# A nanobody on the helical face of holo-[acyl-carrier-protein] synthase

The surface this nanobody covers on holo-[acyl-carrier-protein] synthase is mostly helical, with polar and charged side chains set among isoleucines and tyrosines. The binder meets it with all three complementarity-determining regions (CDRs) and part of its framework.

Target sequence: MLSTGIDIIEIERIKKTINRYGNKFLNRIYSEKEIDYCHSKSNPYPSYAVRFAAKEAYIKYNEGLNGLNFKDIEIRNNQNGKPLLYIKGKKKKCSISLSHSRKNAVAVVIGGKN

Starting nanobody: QVQLQESGGGLVQAGGSLRLSCAVSGSDFSILMMGWYRQAPGKQREFVASITPGGNTLYRDSVKGRFTISRDNAKNTVYLQMNSLKPEDTAVYYCNAVDNSGPVYSPDDDYWGQGTQVTVSS

The two are predicted to dock like this:
């Protein structure tokens, strides 16, 4: 049986939140590794936005937070650049895909429930 | 206990420059995510710039290209170089430190200085 979660978000919404709250928002939502990755980009906002969408997509896939914090839901990239999902540091078998345009970021999570 | 002390504020004419410093004590500075915020009278505090432990930076749009955040781990100090200052940059500037390795909801993750006044005259 497959379960799915999808989310879309305006990049400008994430940008405005970061411009107002800065490190407080970042620390609440993203892991240290995610922040370092996104900050390294010449334009960090799409990378932040798509990771926010990925966390929302996982919450929908998982039918809620179930005791997790947003930063517990971590997107890491393998050596080929493929995004992988980690929960509290443990790699999950579900698949994730990320994409963005100039204005919007979208993420999907797909996997089975054992 | 982590303590932050800002310095370098003052009065400057539009177009001028200032360099803010924030000395950090009571923690391993090298693992802290550092930032600068500002608050003008009657306005909400807003983000200005951040720098990760690894030195990667992010700026609010209105200061990008004019302000530079940097850190010196040997001196446990973060800096904000402010160039091409405008009257709208007038505010109290606050240094902030976050330990992003700890629990998300710990009140000890987020530390603030007392602030330093920057006034830009036209």
């Amino acid at each position: 049986m497959l379960s799915t979660g999808i989310d879309i978000i305006e990049i400008e919404r994430i940008k405005k939140t970061i411009n107002r709250y800065g490190n407080k928002f970042l620390n609440r939502i993203y892991s240290e590794k995610e922040i370092d990755y996104c900050h390294s980009k010449s334009n960090p906002y799409p990378s932040y936005a798509v990771r926010f969408a990925a966390k929302e997509a996982y919450i929908k896939y998982n039918e809620g937070l179930n005791g997790l914090n947003f930063k517990d839901i971590e997107i890491r990239n393998n050596q080929n650049g493929k995004p992988l999902l980690y929960i509290k540091g443990k790699k999950k078998k579900c698949s994730i895909s990320l994409s963005h345009s100039r204005k919007n970021a979208v993420a999907v999570v797909i996997g089975g429930k054992n | 206990q982590v303590q932050l002390q800002e310095s370098g504020g003052g009065l400057v004419q539009a177009g001028g420059s200032l360099r803010l410093s924030c000395a950090v004590s009571g923690s391993d500075f090298s693992i802290l995510m550092m930032g600068w915020y500002r608050q003008a009278p009657g306005k909400q505090r807003e983000f200005v710039a951040s720098i990760t432990p690894g030195g990667n930076t992010l700026y609010r749009d209105s200061v990008k290209g004019r302000f530079t955040i940097s850190r010196d781990n040997a001196k446990n100090t973060v800096y904000l170089q402010m160039n091409s200052l405008k009257p709208e940059d007038t505010a109290v500037y606050y240094c902030n430190a976050v330990d992003n390795s700890g629990p998300v909801y710990s009140p000890d993750d987020d530390y603030w200085g007392q602030g330093t006044q920057v006034t830009v005259s036209s």

Residues are numbered sequentially along each chain, without an antibody numbering scheme. All structures and outcomes here are computed from predicted interfaces rather than measured.

At the start, the binder's framework lies along target K15 and N19 to N23. CDR1 meets target N23 and I35, CDR2 covers the stretch from D36 to Y48, and CDR3 reaches residues including K24, N27, R28, E32 and K71. Each variant is built on and compared with the working design, the best so far, and its changes are kept only if it does better.

## 1. N100V

Per the model, N100V probably enhances recognition of the target. In CDR3, binder N100 rests against target N27 and E32 and hydrogen-bonds to K71. Valine keeps the contacts with N27 and E32 but gives up K71. Nearby, binder Y105 settles against target R28 and binder D109 gains a hydrogen bond to target N27, while binder V104 leaves target N69 and K71.

A compact nonpolar side chain may suit this site because it covers the surface without polar groups that must shed water. The new contacts along the loop may also contribute. V100 enters the working design.

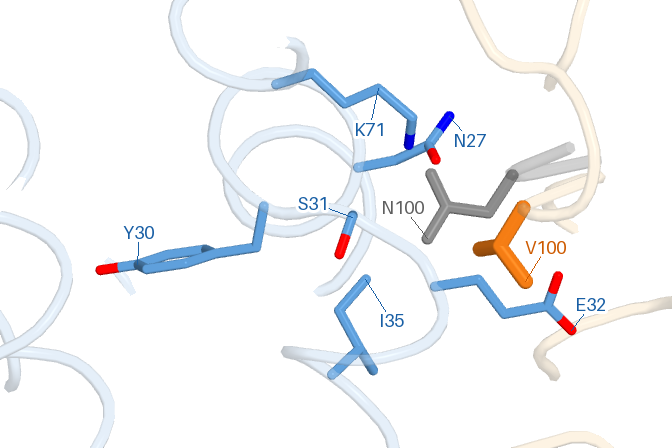
N100V beside target N27, E32, I35 and K71, with the old side chain in gray, the new one in orange and target residues in blue. Each close-up shows one of several predicted models, with close polar atoms joined by dashes; the text counts only contacts that most of the models share.

## 2. D109E

Predicted binding deteriorates after D109E. Binder D109, in CDR3, hydrogen-bonds to target N27, whereas glutamate finds no lasting partner, and binder Y105 also loses target R28. The charge is unchanged, so the likely problem is reach: an extra methylene moves the carboxylate and makes it more mobile. The working design keeps D109.

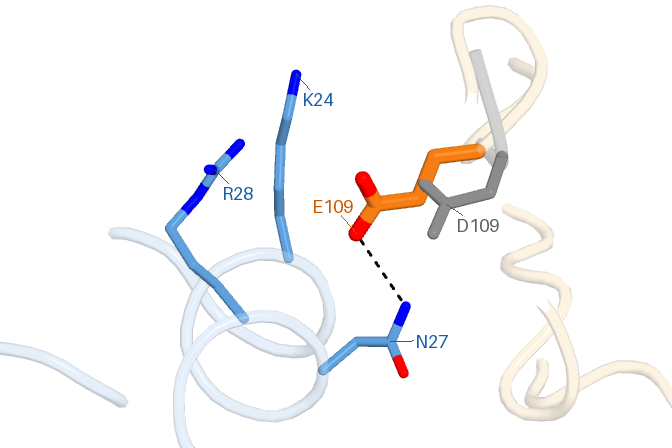
D109E with target K24, N27 and R28.

## 3. L58N and Y105D

The modeling suggests that L58N with Y105D greatly loosens binding relative to the working design. Binder L58, in CDR2, nestles among target H39, P44, Y45 and Y48, and binder Y105 lies against target R28. The variant cannot be placed reliably, so its contacts are unknown. Both changes trade nonpolar surface for a small polar group, a plausible cost that cannot be divided between them. Neither is kept.

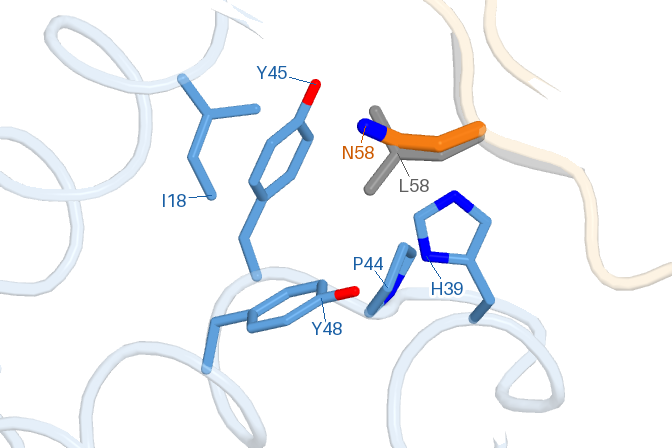
L58N among target I18, H39, P44, Y45 and Y48, with the variant laid onto the earlier design's pose.

## 4. M33K and G102S

In the variant with M33K and G102S, the predicted association is much weaker than in the working design. Binder M33, in CDR1, contacts target N23 and I35, while binder G102, in CDR3, only grazes target K71. No dependable complex emerges. Lysine would bring a charge next to an isoleucine, and serine could restrict a turn that needs glycine, but either might be responsible. Both are dropped.

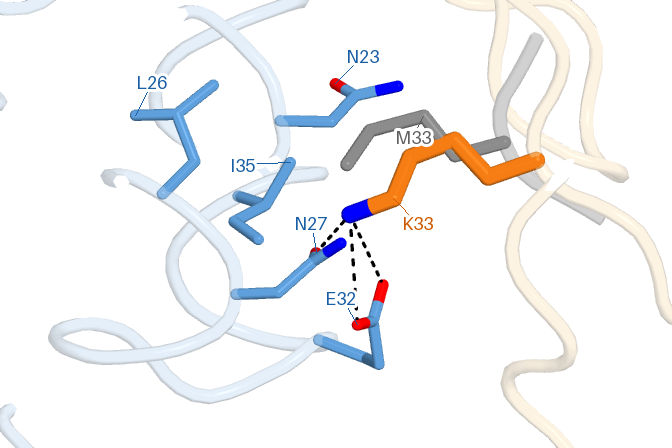
M33K near target N23, L26, N27, E32 and I35.

## 5. T52Y and P107Q

In terms of predicted binding, T52Y with P107Q is a large step backward. Binder T52 sits against target H39 in the CDR2 contact area, and binder P107, in CDR3, just brushes target K24. The model finds no convincing arrangement for this variant. Tyrosine may be too large for the threonine's space, or losing proline may relax CDR3. The working design is unchanged.

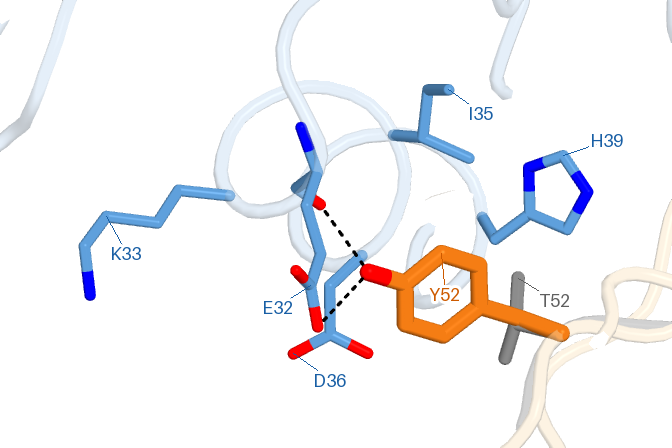
T52Y near target E32, I35, D36 and H39.

## 6. G35Q

Per the model, G35Q probably impairs recognition severely. Binder G35, at the end of CDR1, makes only glancing contact with target N23, and with glutamine there the binding mode becomes uncertain. Its neighbors M34 and Y37 both hydrogen-bond to that same target residue, so the absence of a side chain may be what lets N23 approach. Glycine stays.

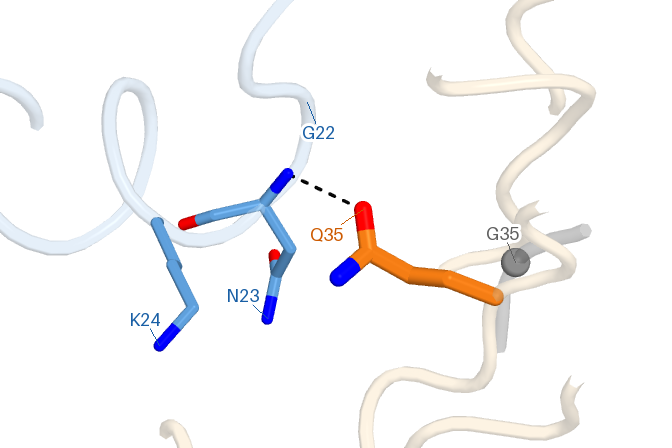
G35Q facing target G22, N23 and K24.

## 7. G102D and Y105H

Modeled binding declines after G102D and Y105H, both in CDR3. Binder position 102 goes from a faint touch on target K71 to a backbone hydrogen bond with it. At binder position 105, histidine fails to hold tyrosine's contact with target R28. The new bond may not repay the lost aromatic contact, although the aspartate could carry a cost of its own. Neither change is adopted.

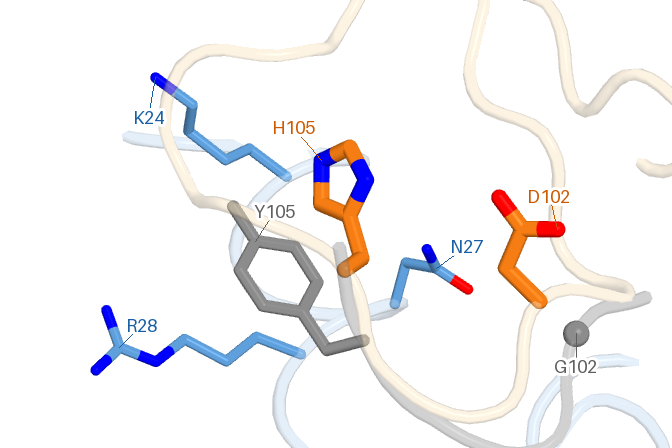
The Y105H and G102D variant, with target K24, N27 and R28.

## 8. D110Y

The modeled complex suggests that D110Y loosens binding. Binder D110, in CDR3, forms a salt bridge with target K24. Tyrosine still touches the lysine but cannot offer it an opposite charge, which may explain the decline. Binder D109 also loses its hydrogen bond to target N27, and binder Y37 its contact with target G22. D110 is retained.

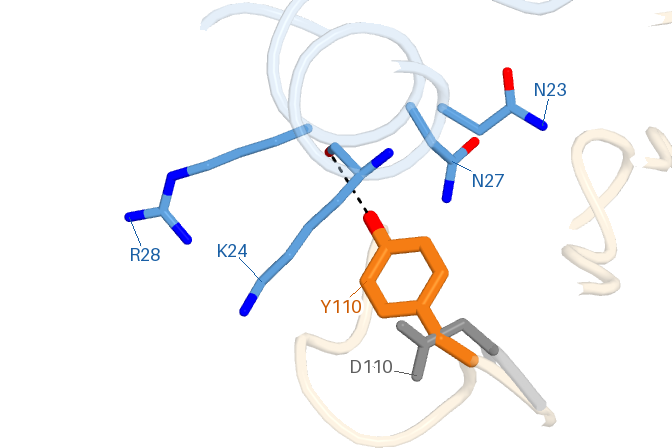
D110Y with target N23, K24, N27 and R28.

## 9. G35L and P107V

With G35L and P107V, the computed hold on the target is far weaker than in the working design. The original binder residues make only marginal contact, G35 with target N23 and P107 with target K24, and the variant yields no trustworthy complex. Crowding at position 35 would account for both this result and G35Q, despite the different polarity of leucine and glutamine. P107V may contribute too, and both are discarded.

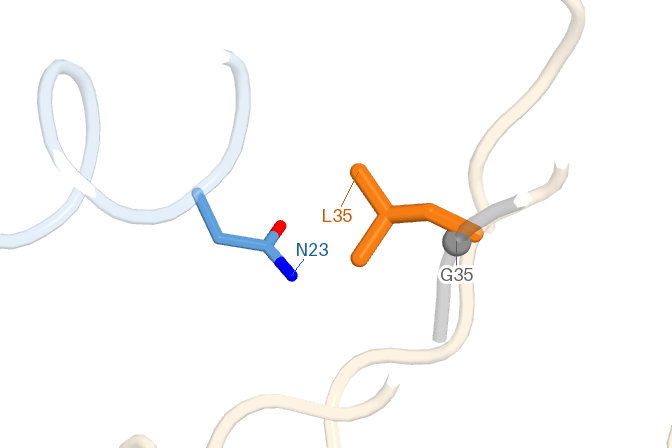
G35L beside target N23.

## 10. Y105F

For predicted binding, Y105F is a step backward. Without its hydroxyl, the binder's ring leaves target R28 and contacts target N69 instead. Binder D109 loses its bond to target N27, and binder R60 no longer rests against target N19. Since histidine also fails to hold R28, tyrosine's combination of ring size and polar tip may be what positions this part of CDR3. Y105 remains.

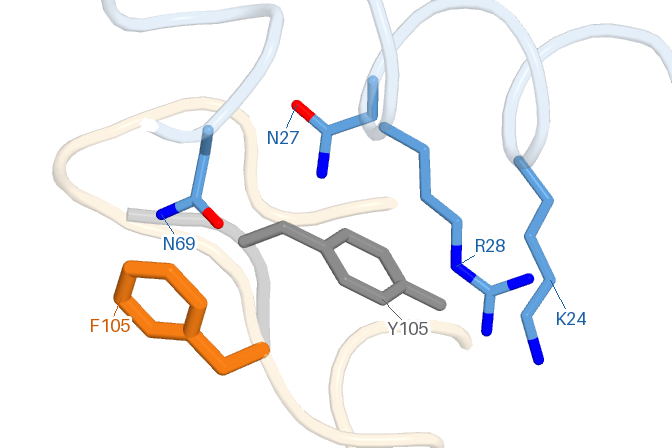
Y105F with target K24, N27, R28 and N69.

## 11. S50T

Per the model, S50T probably does serious harm to recognition. Binder S50, in CDR2, hydrogen-bonds to target N23 and H39, linking two parts of the site. Threonine keeps the hydroxyl, yet the variant has no well-defined placement. The added methyl may crowd the junction or turn the hydroxyl away from its partners. The working design keeps serine.

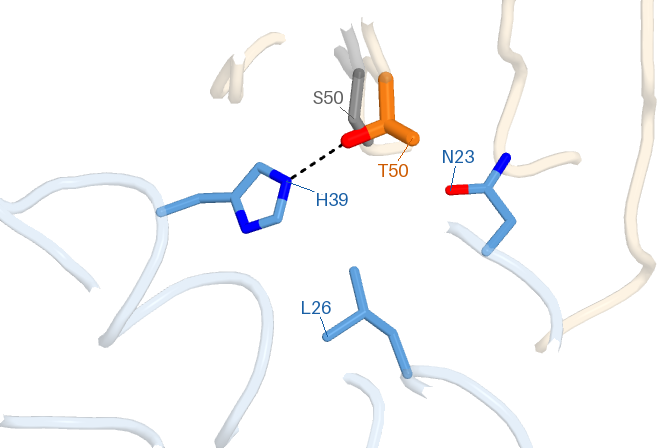
S50T among target N23, L26 and H39.

## 12. D110V

Computed binding deteriorates after D110V. The salt bridge from binder D110 to target K24 disappears, and valine makes no persistent contact in its place. As with tyrosine, binder Y37 loses target G22 and binder D109 loses target N27, though here binder D61 gains a backbone hydrogen bond to target N19. Similar results from two different uncharged residues suggest that the carboxylate matters. D110 stays.

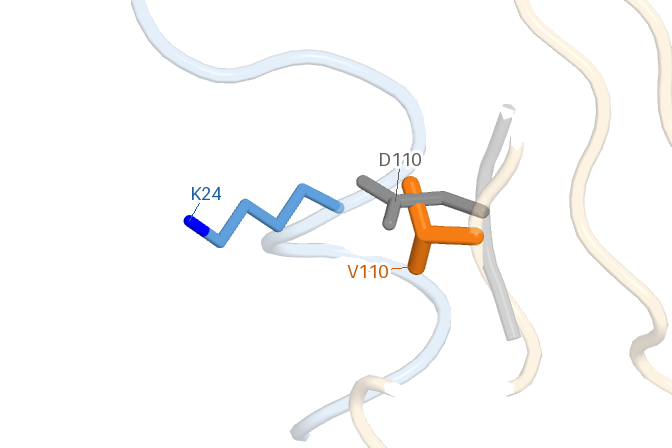
D110V beside target K24.

## 13. N56T and V98Q

The model suggests that N56T with V98Q loosens binding considerably. Binder N56, in CDR2, lies against target H39 and S40, and binder V98, in CDR3, against target N23 and N27. The variant's position on the target is unresolved. One change introduces branching near the backbone and the other a longer polar side chain, and either could spoil a close fit. Neither is carried forward.

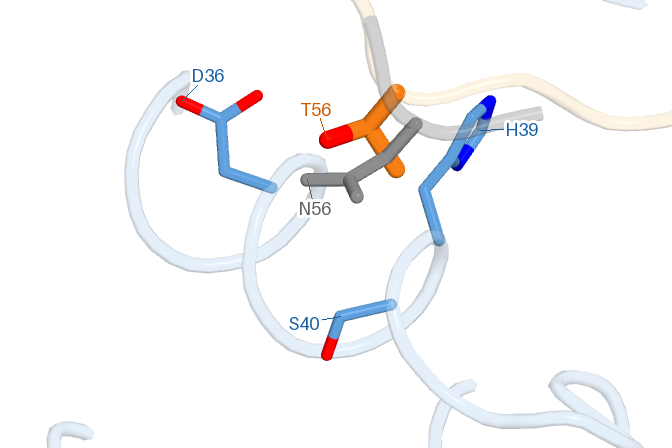
N56T near target D36, H39 and S40.

## 14. M33L and G54R

In the variant with M33L and G54R, the predicted association is stronger than in the working design. Leucine at binder position 33 preserves methionine's contacts with target N23 and I35. In CDR2, binder G54 has no lasting contact, whereas arginine reaches target D36. Binder S50 now also presses against target H39, and binder T52 against target I35.

The less flexible leucine may help CDR2 seat closely, and arginine brings positive charge near an acidic residue, although no salt bridge is seen. Their separate contributions are unknown. Both join V100 in the working design.

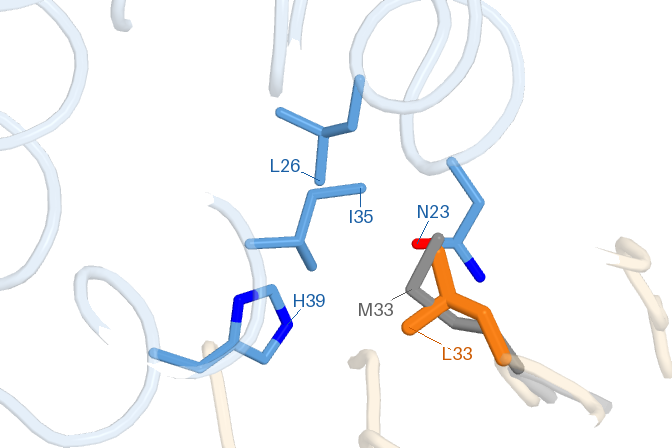
M33L with target N23, L26, I35 and H39.

## 15. L33M and V100N

In terms of predicted binding, L33M with V100N is a major setback. These changes restore two starting residues while leaving R54 in place. Binder M33 still contacts target N23 and I35, and binder N100 hydrogen-bonds to target N27 and K71 but loses E32. The recent gains of binder S50 against target H39 and binder T52 against target I35 vanish, and some framework contacts rearrange.

R54 alone evidently does not sustain the closer fit, and added hydrogen bonds do not ensure a better interface. L33 and V100 are retained.

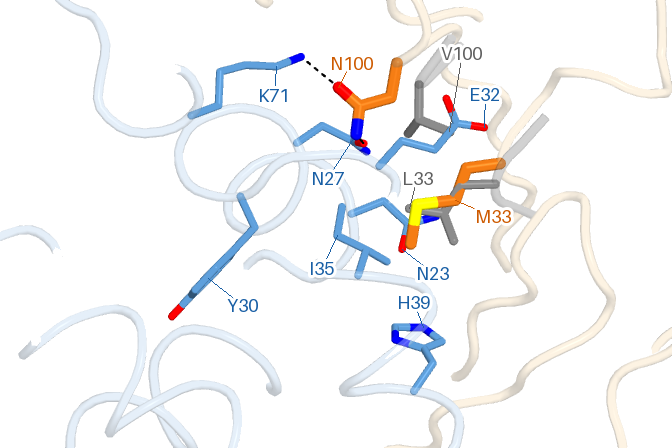
V100N and L33M with target N23, N27, E32, I35, H39 and K71.

## 16. L33N and R54D

Per the model, L33N with R54D probably impairs recognition greatly. Binder position 33 loses target N23 and I35, position 54 loses target D36, and the nanobody shifts. The hydrogen bonds from binder M34 and S50 to target N23 break, and binder F47 leaves target I18. Asparagine offers little nonpolar surface to I35, and aspartate may be repelled by D36, so both changes are suspect. Neither is kept.

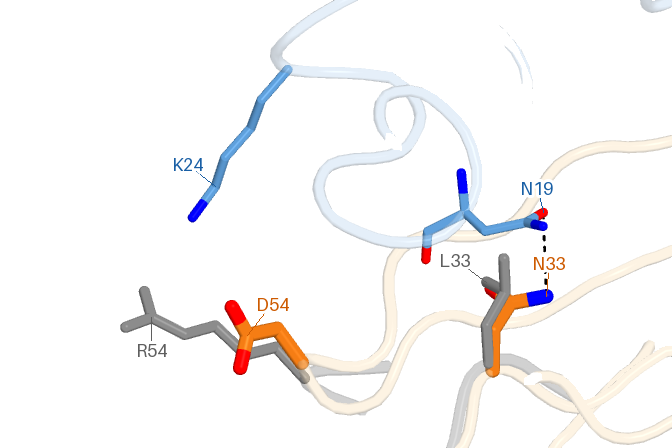
L33N and R54D with target N19 and K24, the old binder laid onto the new pose.

## 17. L33E and R54D

Predicted binding falls sharply after L33E and R54D. No reliable complex is obtained, so the fate of the binder's contacts with target N23, I35 and D36 is unknown. Both changes bring negative charge toward a helix that already carries target E32 and D36, making repulsion a reasonable explanation. The working design stands.

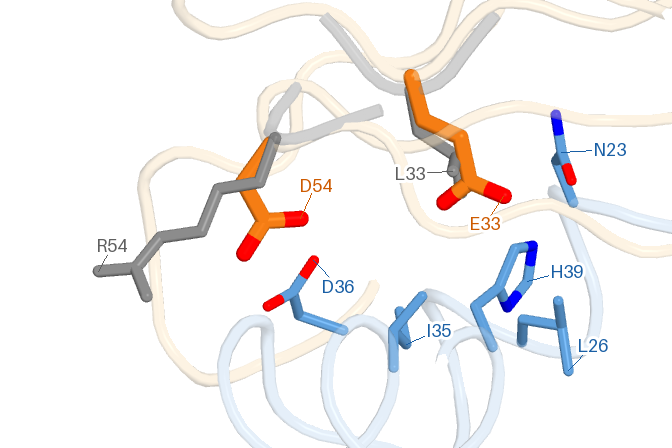
L33E and R54D with target N23, L26, I35, D36 and H39, the variant laid onto the earlier design's pose.

## 18. L33R and R54P

The modeled complex suggests that L33R with R54P loosens binding. Like leucine, binder R33 touches target I35, and it also forms hydrogen bonds to target N23 and N27 and a salt bridge with E32. Binder P54 keeps contact with target D36.

Other contacts form as well, but binder M34 loses its backbone bond to target N23, binder Y37 its bond to the backbone of target Y21, and binder F47 its contact with target I18. Arginine may win its partners at its neighbors' expense, though proline's effect cannot be separated. Both changes are set aside.

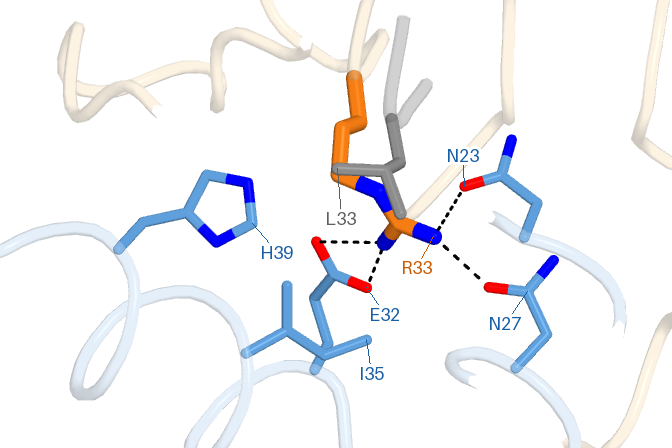
L33R with target N23, N27, E32, I35 and H39.

## 19. L33F

In the L33F variant, the computed interaction is much weaker than in the working design. The binder's phenylalanine keeps target I35 but exchanges N23 for E32. CDR2 loses contacts too: S50 no longer presses against target H39, T52 leaves target I35, and L58 leaves target Y48. Hydrophobicity alone appears insufficient, as the broad ring may hold the neighboring loop away. Leucine stays.

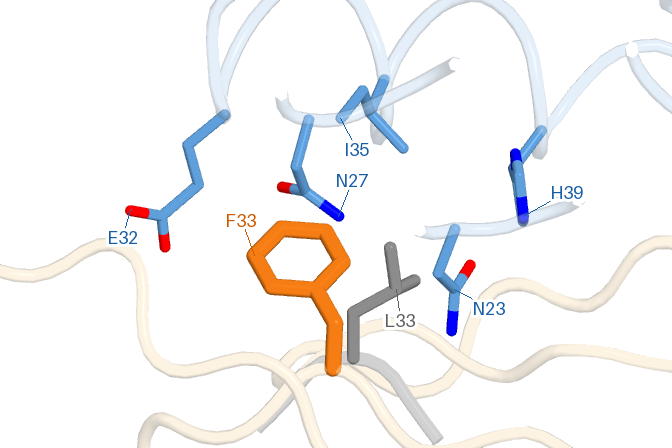
L33F with target N23, N27, E32, I35 and H39.

## The resulting design

The best design overall carries M33L, G54R and N100V. It is predicted to bind far better than the starting nanobody, with a confidently modeled interface.

Final nanobody: QVQLQESGGGLVQAGGSLRLSCAVSGSDFSILLMGWYRQAPGKQREFVASITPRGNTLYRDSVKGRFTISRDNAKNTVYLQMNSLKPEDTAVYYCNAVDVSGPVYSPDDDYWGQGTQVTVSS

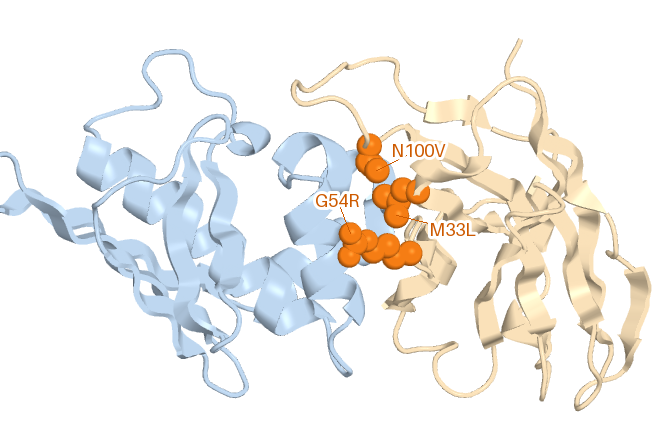
The whole final complex, with the target in pale blue, the binder in pale orange and the side chains that differ from the start as orange spheres.

## What this target wants from a binder

The predictions favor a close fit around target N23, I35 and H39. On the binder, this means leucine at 33, glycine at 35 and serine at 50, with the backbone of M34 free to bond to target N23. Binder T52, N56 and L58 cover the stretch from target I35 to Y48, and R54 adds contact with D36, although these positions are only ever changed in pairs with another. Framework residues Y37, Q44, F47, R60 and D61 hold the region from target K15 to N23 and remain untested.

In CDR3, the models prefer a compact nonpolar valine at 100 against target N27 and E32, tyrosine at 105 against R28, and the short aspartate at 109 for N27. They also favor aspartate at 110, although its salt bridge to target K24 is not among the final model's steady contacts.

The predictions argue against extra bulk at binder positions 35 and 50, phenylalanine at 33 and, less directly, acidic residues facing target E32 and D36. Even conservative substitutions fare poorly at several positions, and new polar bonds appear to be of little value when the surrounding fit is lost.